Nanobody substitutions against a putative quinol monooxygenase

A proline sits just ahead of a short strand in the target, a putative quinol monooxygenase from an unclassified Vibrio. That loop, the strand and a neighbouring helical surface make up the binding site. All structures and binding changes here are computed, with none measured.

Target sequence: MANLTILAKIEAKPGQSEFVKQEVLKLVTPSRQDEGCIEYRLQADNNNDGLFVMFEVWQSSEMLKKHMETEHFQAFVKNTEGKIEPLVVNEMTELA

Starting nanobody: EVQLVESGGGLVQAGGSLRLSCVASGINLDNRWPAWYRQPPGNERDWVATILVSYQLIADSVKGRFTVSRDNAKNTLYLQMNSLEPEDTATYYCWDARNSIWGQGTLVTVSS

Predicted complex (target, then binder):
Amino acid sequence: MANLTILAKIEAKPGQSEFVKQEVLKLVTPSRQDEGCIEYRLQADNNNDGLFVMFEVWQSSEMLKKHMETEHFQAFVKNTEGKIEPLVVNEMTELA
Amino acid sequence: EVQLVESGGGLVQAGGSLRLSCVASGINLDNRWPAWYRQPPGNERDWVATILVSYQLIADSVKGRFTVSRDNAKNTLYLQMNSLEPEDTATYYCWDARNSIWGQGTLVTVSS
Repeated sequence: MANLTILAKIEAKPGQSEFVKQEVLKLVTPSRQDEGCIEYRLQADNNNDGLFVMFEVWQSSEMLKKHMETEHFQAFVKNTEGKIEPLVVNEMTELA
Repeated sequence: EVQLVESGGGLVQAGGSLRLSCVASGINLDNRWPAWYRQPPGNERDWVATILVSYQLIADSVKGRFTVSRDNAKNTLYLQMNSLEPEDTATYYCWDARNSIWGQGTLVTVSS
């Protein structure tokens, strides 16, 4: 029915900004090809070079779940665990 | 109301084992990727383990000694800790990224 909007905050630990940047960049193209992905757009904070936000729109929470089962998502988690602050994921409804 | 409640911590001798539990209420862990973190005294919180739909991710420092699992019928995440070492002493936390919520933590103390 309504699309699912996701804002995922990825914050690199000190000294890890460039590594994490490369890992989130690697995630973009394969995620855009996942079933039900409408938007998958990476943002970098202008004042904190270790802070990234992924703006995502999915057709459903089932499609988001399948995305989390993909090898590219799981590789991202594996490679960045221990190098980022805990992931913060906000699930949102578009109001305007 | 969404809650994560950890239990199972305590004092254990080096070489021993503990199983930690994280019971969720107000959410269903089945469609999430919950994780265990730990905070050693005076240190930052470090990732320990994450469970995805079909398999587990374990931090290198505890690989082969710790495993993570879930019981969807009980809405519970588990951490099995074997061959415990004094360096494993920490407060252990359950984390759910989708609600951005921590549990209250459970203390594990490993004596030499």

Numbering runs sequentially along each chain, not by an antibody scheme. Substitutions are always in the binder, and each variant is compared with the parent sequence, the best design so far.

Initially, binder W95 and A97 in CDR3 hydrogen-bond to the strand region at target L87 and V89. Binder Y37, W95 and W102 surround target P86, while binder W47 and T50 hydrogen-bond to target E81.

Is the interaction likely to be reinforced by D30M/Y55F?

Result: No, likely undermined. Binder D30 in CDR1 has no stable contact, while Y55 in CDR2 packs against and hydrogen-bonds to target Q74. Phenylalanine lacks the hydroxyl for that bond, a possible cost, but the variant cannot be placed reliably.

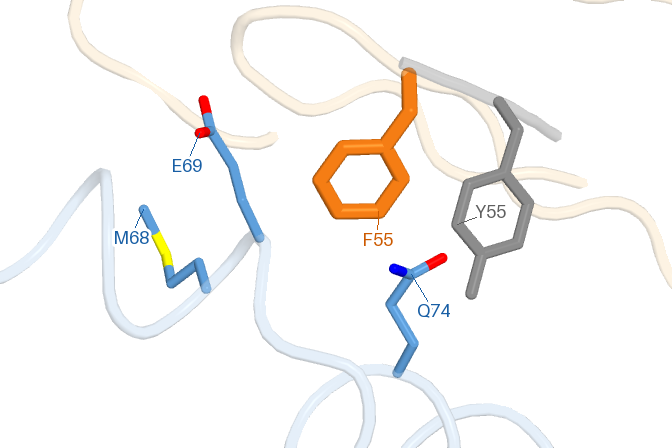
Y55F near target M68, E69 and Q74, with the old side chain gray, the new one orange and target residues blue. Dashes in these pictures mark polar contacts in a single prediction; only those that persist from model to model count as bonds in the text.

Would T50I/R98E be predicted to bind less well than the parent sequence?

Result: Yes, less well. Binder T50 in CDR2 hydrogen-bonds to target E81, which an isoleucine side chain cannot do. Binder R98 in CDR3 forms a salt bridge with target E91, which glutamate might repel. With no dependable pose, both explanations are inferences.

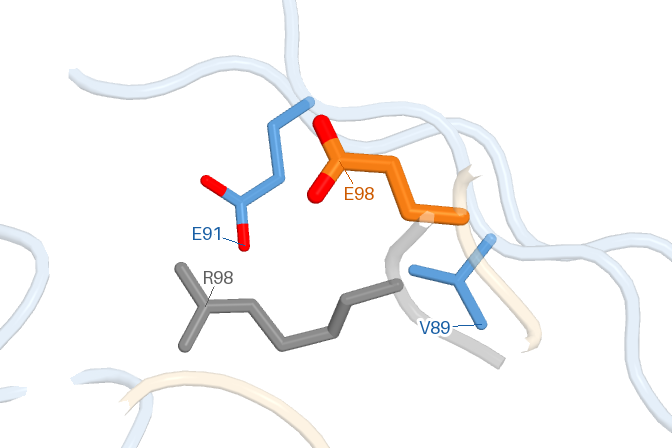
R98E beside target V89 and E91.

What is the call on L52V/R98F: keep, cut or indifferent?

Result: Keep; predicted binding improves. Binder position 52 in CDR2 shifts from target Q74 to the hydrophobic F73 and V77. Binder F98 gives up the salt bridge but packs against target V89 and E91. Binder D30 and R32 gain salt bridges to target K65 and E91, respectively, and binder V53 reaches target M68. Better nonpolar packing may explain the pair's gain. This becomes the parent sequence.

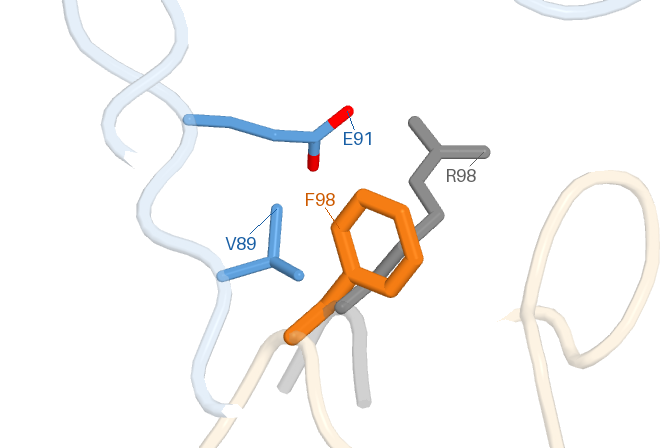
R98F beside target V89 and E91.

Is V52W/A97L/F98I a good or bad idea for binding?

Result: Bad idea; predicted binding drops sharply, and no convincing pose emerges. Tryptophan may be too bulky where binder V52 meets target F73 and V77. Leucine could crowd the backbone pairing of binder A97 with target V89, and I98 removes the ring lying against target V89 and E91.

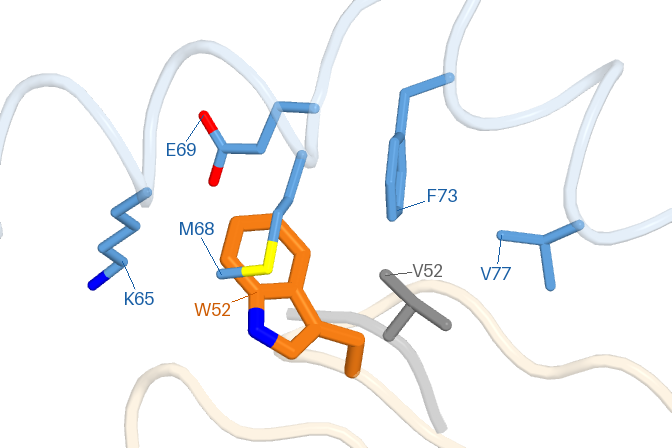
V52W laid onto the earlier pose, near target K65, M68, E69, F73 and V77.

Is W33L/N99S/S100A likely to strengthen the interaction?

Result: Yes, likely strengthened. In CDR1, binder L33 keeps tryptophan's contacts with target M68 and F73 but lets go of L87 and V89. In CDR3, binder position 99 stays out of contact, while A100 rests on target V88, which serine only grazed. Binder N31 gains a hydrogen bond to target K65 and F98 reaches target L64, though V53 loses target M68. The smaller residue at 33 may let its neighbours settle. All three substitutions carry forward.

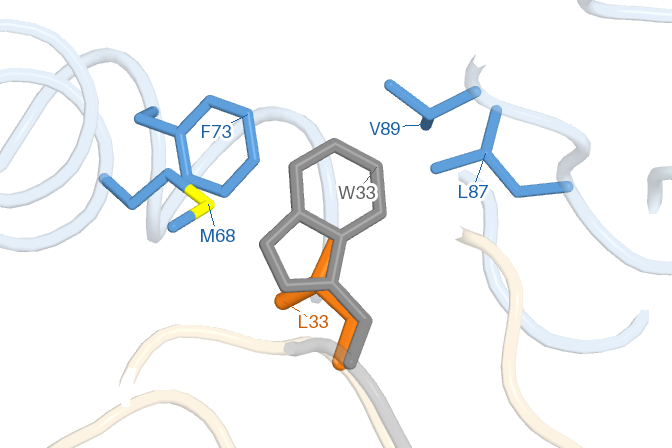
W33L among target M68, F73, L87 and V89.

Would N31S/P34M/Q56S/L57T be expected to bind less well than the parent sequence?

Result: No, it is expected to bind better. Binder S31 in CDR1 loses asparagine's hydrogen bond to target K65. In CDR2, binder T57 only brushes target V77 and E81, where leucine packed against V77 and K78. Binder positions 34 and 56 make no steady contact either way, and L33 loses target M68. The contacts do not explain the gain. This is the new parent sequence.

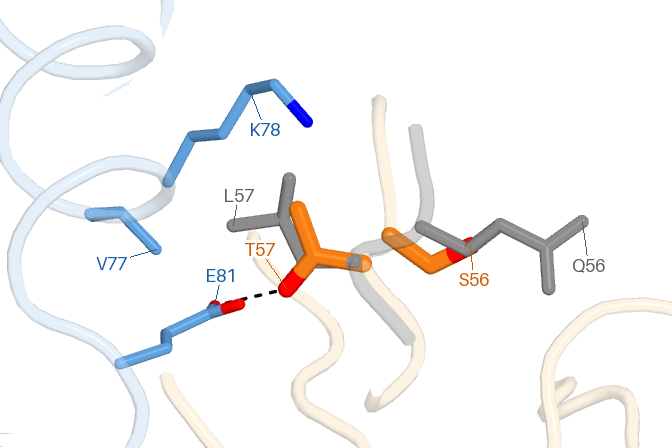
L57T and Q56S near target V77, K78 and E81.

Should L33D/S54R be kept or cut?

Result: Cut; predicted binding is far worse, with no reliable placement. Binder L33 now lies against target F73 and L87, where burying an aspartate's charge would probably be costly. Binder S54 in CDR2 only skims target E69, and any attraction arginine offers there does not rescue the pair.

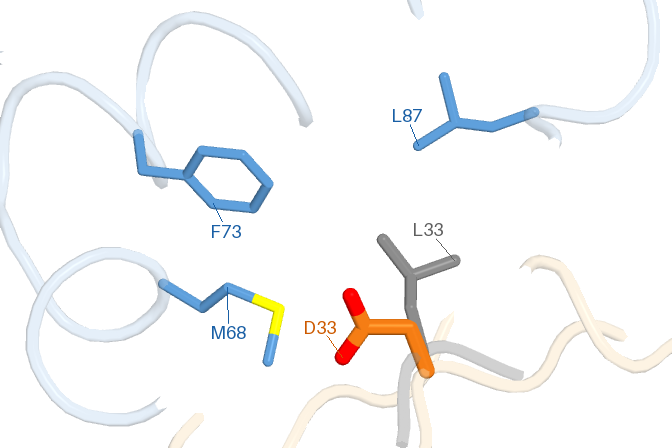
L33D laid onto the earlier pose, near target M68, F73 and L87.

Good idea or bad idea: R32H/V53G/Y55L/T57V?

Result: Bad idea; predicted affinity falls steeply, and the binder docks differently. In CDR2, G53 loses valine's packing against target K65 and E69. In the parent, binder Y55 packs on target Q74 and now hydrogen-bonds to the target M68 backbone; L55 instead meets target L64, M68 and E91. Binder V57 moves to target K65, M68 and E69, and H32 reaches target P86. Weakened CDR2 anchoring may allow the shift.

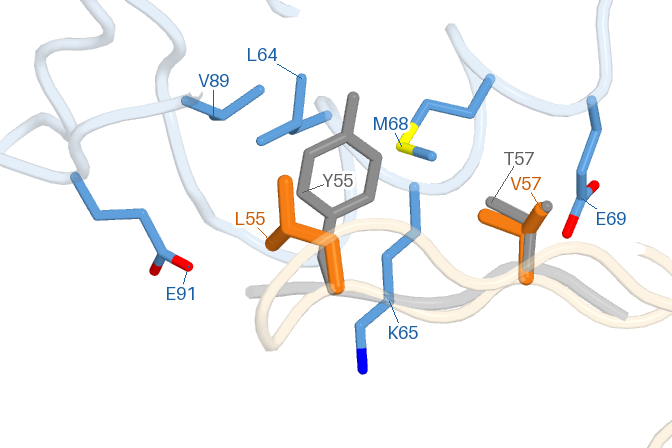
Y55L and T57V near target L64, K65, M68, E69, V89 and E91, with the old binder laid onto the new pose.

Is S31N/Y55L/A100G likely to reinforce the interaction?

Result: No, it is likely to undermine it severely. Binder N31 only grazes target M68. Binder L55 still touches target Q74 but cannot hydrogen-bond to the M68 backbone. Binder G100 has no methyl group to rest on target V88, and A97 loses its packing on target L87. The binder seems to loosen at both helix and strand.

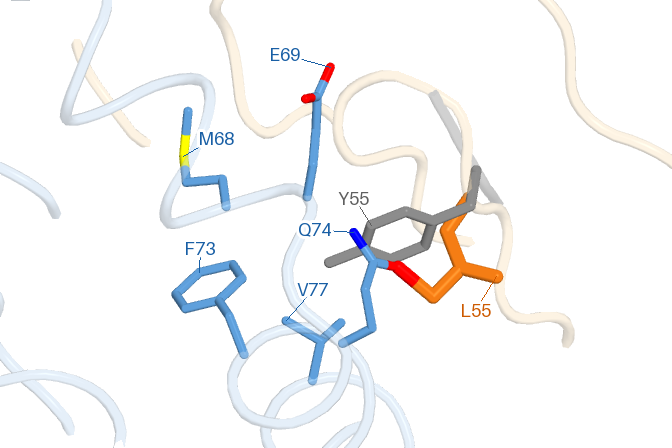
Y55L near target M68, E69, F73, Q74 and V77.

Would S31N/V53I/Y55L/T57Y be predicted to bind less well than the parent sequence?

Result: Yes, less well. Binder N31 packs against target K65, I53 adds target M68, and V52 gains target F73. Binder Y57 hydrogen-bonds to the side chain and backbone of target Q74 and lies against V77 and K78. These additions may not make up for the bond to target M68 that L55 again lacks.

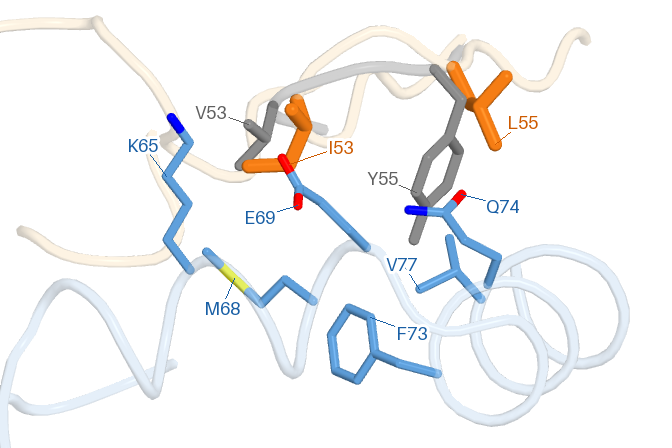
V53I and Y55L near target K65, M68, E69, F73, Q74 and V77.

What is the call on Y55L/T57V?

Result: Cut; predicted binding worsens. Binder L55 packs against target Q74 and V77, and V57 against target K78. Binder D30 gains a salt bridge to target K65 as V53 loses touch with that lysine. Extra nonpolar contact seems a poor trade for tyrosine's hydrogen bond, although both substitutions remove a hydroxyl.

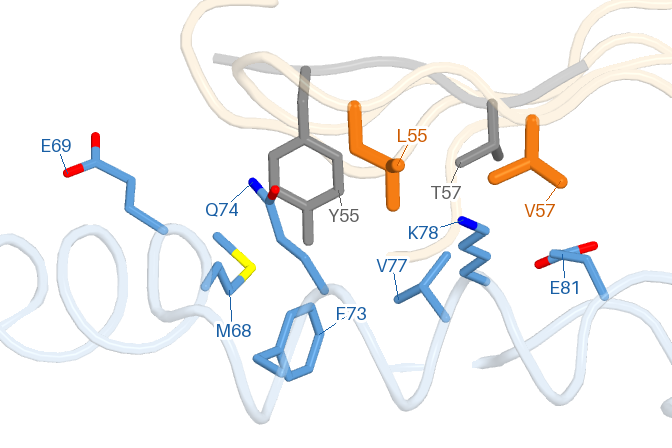
Y55L and T57V near target M68, E69, F73, Q74, V77, K78 and E81.

Is R32H/S54T a good or bad idea for binding?

Result: Good idea; predicted affinity rises. Binder position 32 in CDR1 has no stable target contact before or after, and T54 skims target E69 just as serine did. The contacts leave this gain unexplained. Both substitutions enter the parent sequence.

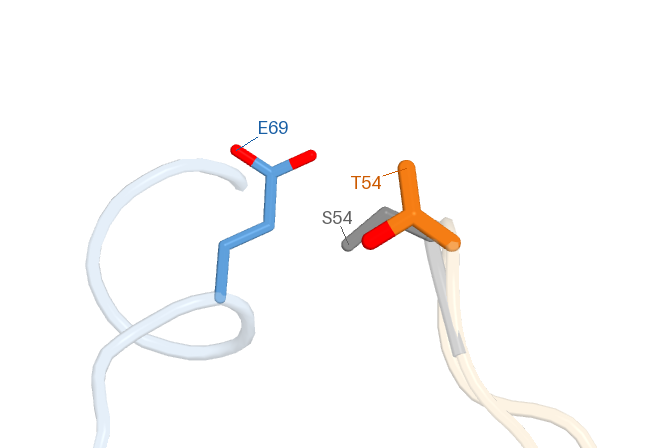
S54T beside target E69.

Is the interaction likely to be reinforced by L33N/Y55V/F98W?

Result: No, likely much weakened, and the pose is uncertain. Binder N33 brings a polar amide where leucine meets target F73 and L87, and V55 cannot make tyrosine's hydrogen bond. Binder W98 may overfill the space phenylalanine occupies among target L64, M68, V89 and E91.

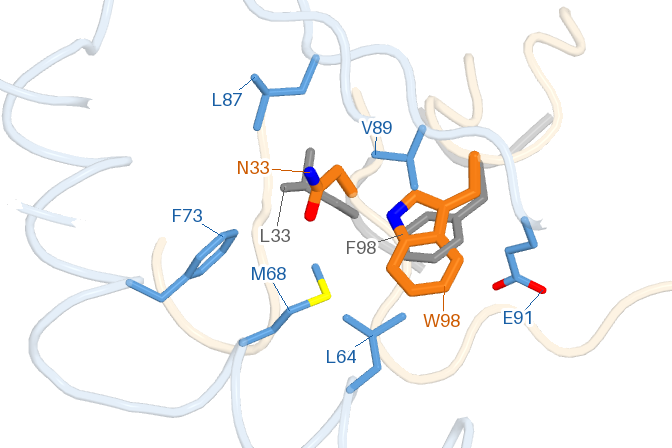
F98W and L33N near target L64, M68, F73, L87, V89 and E91.

Would V53R/T54K be expected to bind less well than the parent sequence?

Result: Yes, far less well. Binder R53 forms a salt bridge with target E69, but sits near the positive target K65 and drops valine's contact with target M68. Binder K54 only brushes target E69. Binder L33 loses target L87, and Y55 loses its backbone hydrogen bond. Repulsion and disturbed packing probably outweigh the salt bridge.

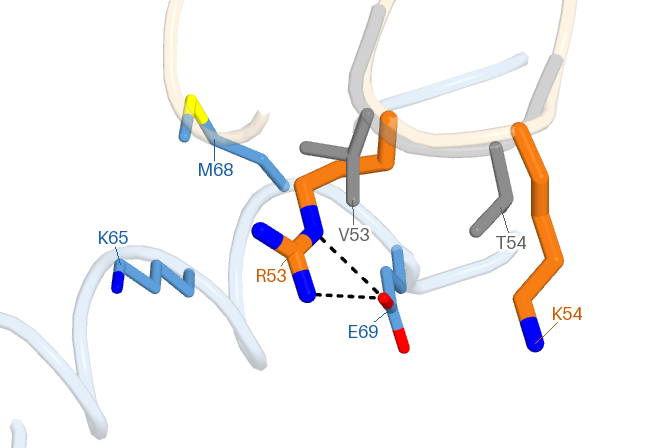
V53R and T54K near target K65, M68 and E69.

Should T50D/Y55L/A97P/F98L be kept or cut?

Result: Cut; predicted binding is much worse, and no trustworthy pose is found. Binder D50 would put a negative charge beside target E81, threonine's hydrogen-bond partner. Binder P97 lacks a backbone NH, which may spoil pairing with target V89. The leucines also remove both aromatic rings, so no single cause stands out.

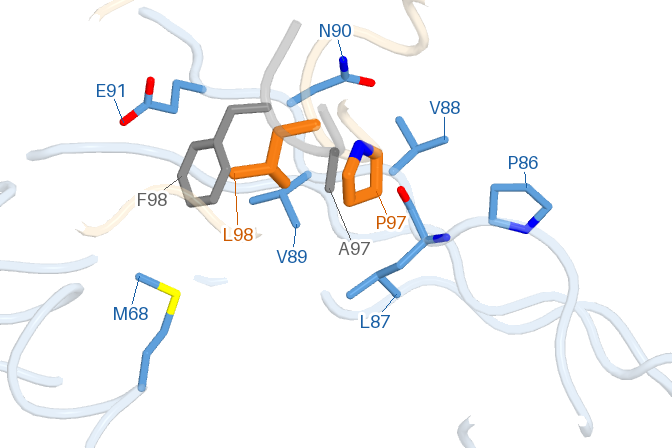
F98L and A97P laid onto the earlier pose, near target M68, P86, L87, V88, V89, N90 and E91.

Good idea or bad idea: L33Y/Y55W/A97I/F98N?

Result: Bad idea; predicted binding drops sharply. Binder Y33 shifts from target F73 and L87 to M68 and V89. Binder W55 keeps the bond to the target M68 backbone and spreads over F73, V77 and K78. Binder I97 retains its backbone pairing and adds packing on target V88 and V89, and T54 gains hydrogen bonds to target E69. However, binder N98 trades phenylalanine's broad packing for a bond to the target V89 backbone, while S31, T50 and V52 lose packing. Those losses may dominate.

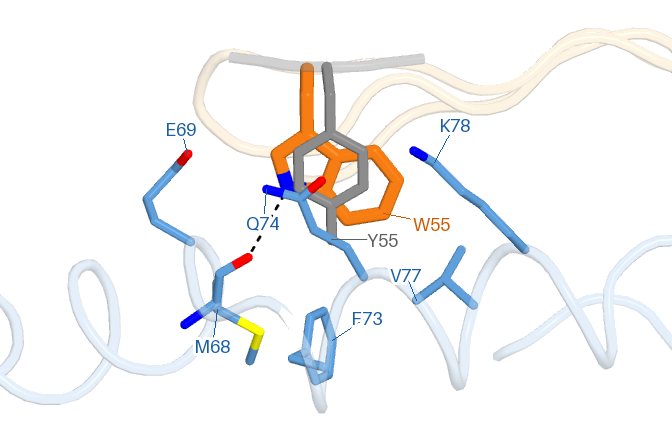
Y55W near target M68, E69, F73, Q74, V77 and K78.

Is S31T/Y55D/F98L likely to strengthen the interaction?

Result: No, it is likely to weaken it greatly. Binder T31 leaves target K65 to hydrogen-bond with E69. Binder D55 loses the bond to target M68 and hardly reaches Q74, while L98 retains only target E91. Binder L33 and V53 also lose packing, though D30 gains target K65 and V52 gains target Q74. Shorter side chains probably leave the hydrophobic patch poorly covered.

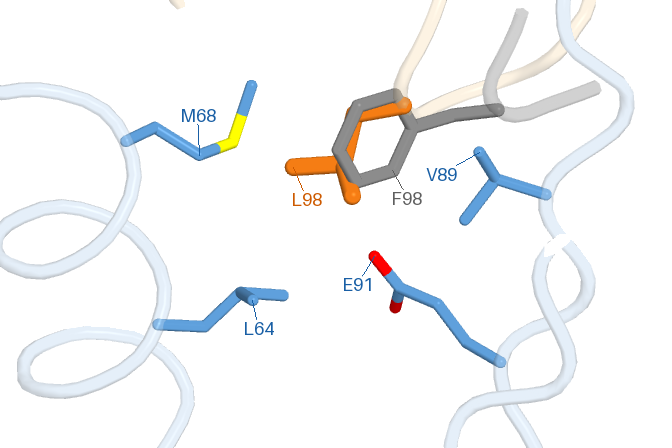
F98L near target L64, M68, V89 and E91.

Would S31D/V53I/Y55L be predicted to bind less well than the parent sequence?

Result: Yes, less well. Binder D31 adds a salt bridge to target K65, I53 keeps valine's partners, and V52 gains target F73. Yet binder L55 lacks the bond to target M68 and F98 loses target L64, which may cancel more than those gains supply.

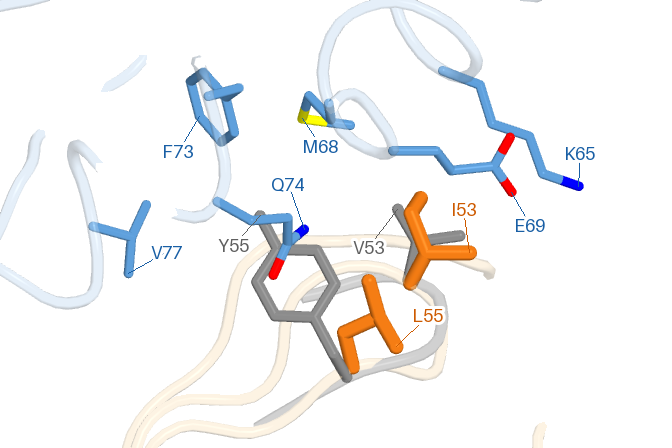
V53I and Y55L near target K65, M68, E69, F73, Q74 and V77.

The best design overall is the parent sequence formed by R32H/S54T. It has a confidently modelled interface and is predicted to bind far better than the start, carrying N31S/R32H/W33L/P34M/L52V/S54T/Q56S/L57T/R98F/N99S/S100A.

Final nanobody: EVQLVESGGGLVQAGGSLRLSCVASGINLDSHLMAWYRQPPGNERDWVATIVVTYSTIADSVKGRFTVSRDNAKNTLYLQMNSLEPEDTATYYCWDAFSAIWGQGTLVTVSS

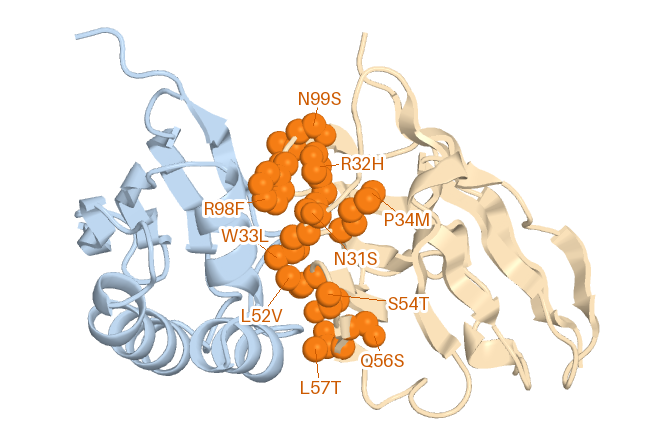
The whole final complex, with the target pale blue, the binder pale orange and side chains that differ from the start as orange spheres.

What does this target want from a binder? Substitutions always came in groups, so preferences at single positions are inferences. On the hydrophobic surface, the predictions favor binder F98 against target L64, M68, V89 and E91, with modest nonpolar side chains nearby: L33 on target F73 and L87, V52 on target V77, and V53 on target K65, M68 and E69. They also favor binder Y55, packed on target Q74 and hydrogen-bonded to the M68 backbone. Every variant replacing it fares worse, even one whose tryptophan keeps that bond.

Along the strand, the predictions favor small residues: binder A97 pairing with the target V89 backbone and A100 resting on target V88. Binder T50 supplies a neutral hydrogen-bonding partner for target E81. Binder W47 also bonds to E81, and Y37, W95 and W102 surround target P86, though these aromatics are never varied.

The predictions disfavor polar or charged side chains at binder position 33, bulk at 52, arginine at 53 near target K65, and acids facing target E81 or E91. They favor preserving the close nonpolar fit over adding salt bridges or larger side chains at its expense.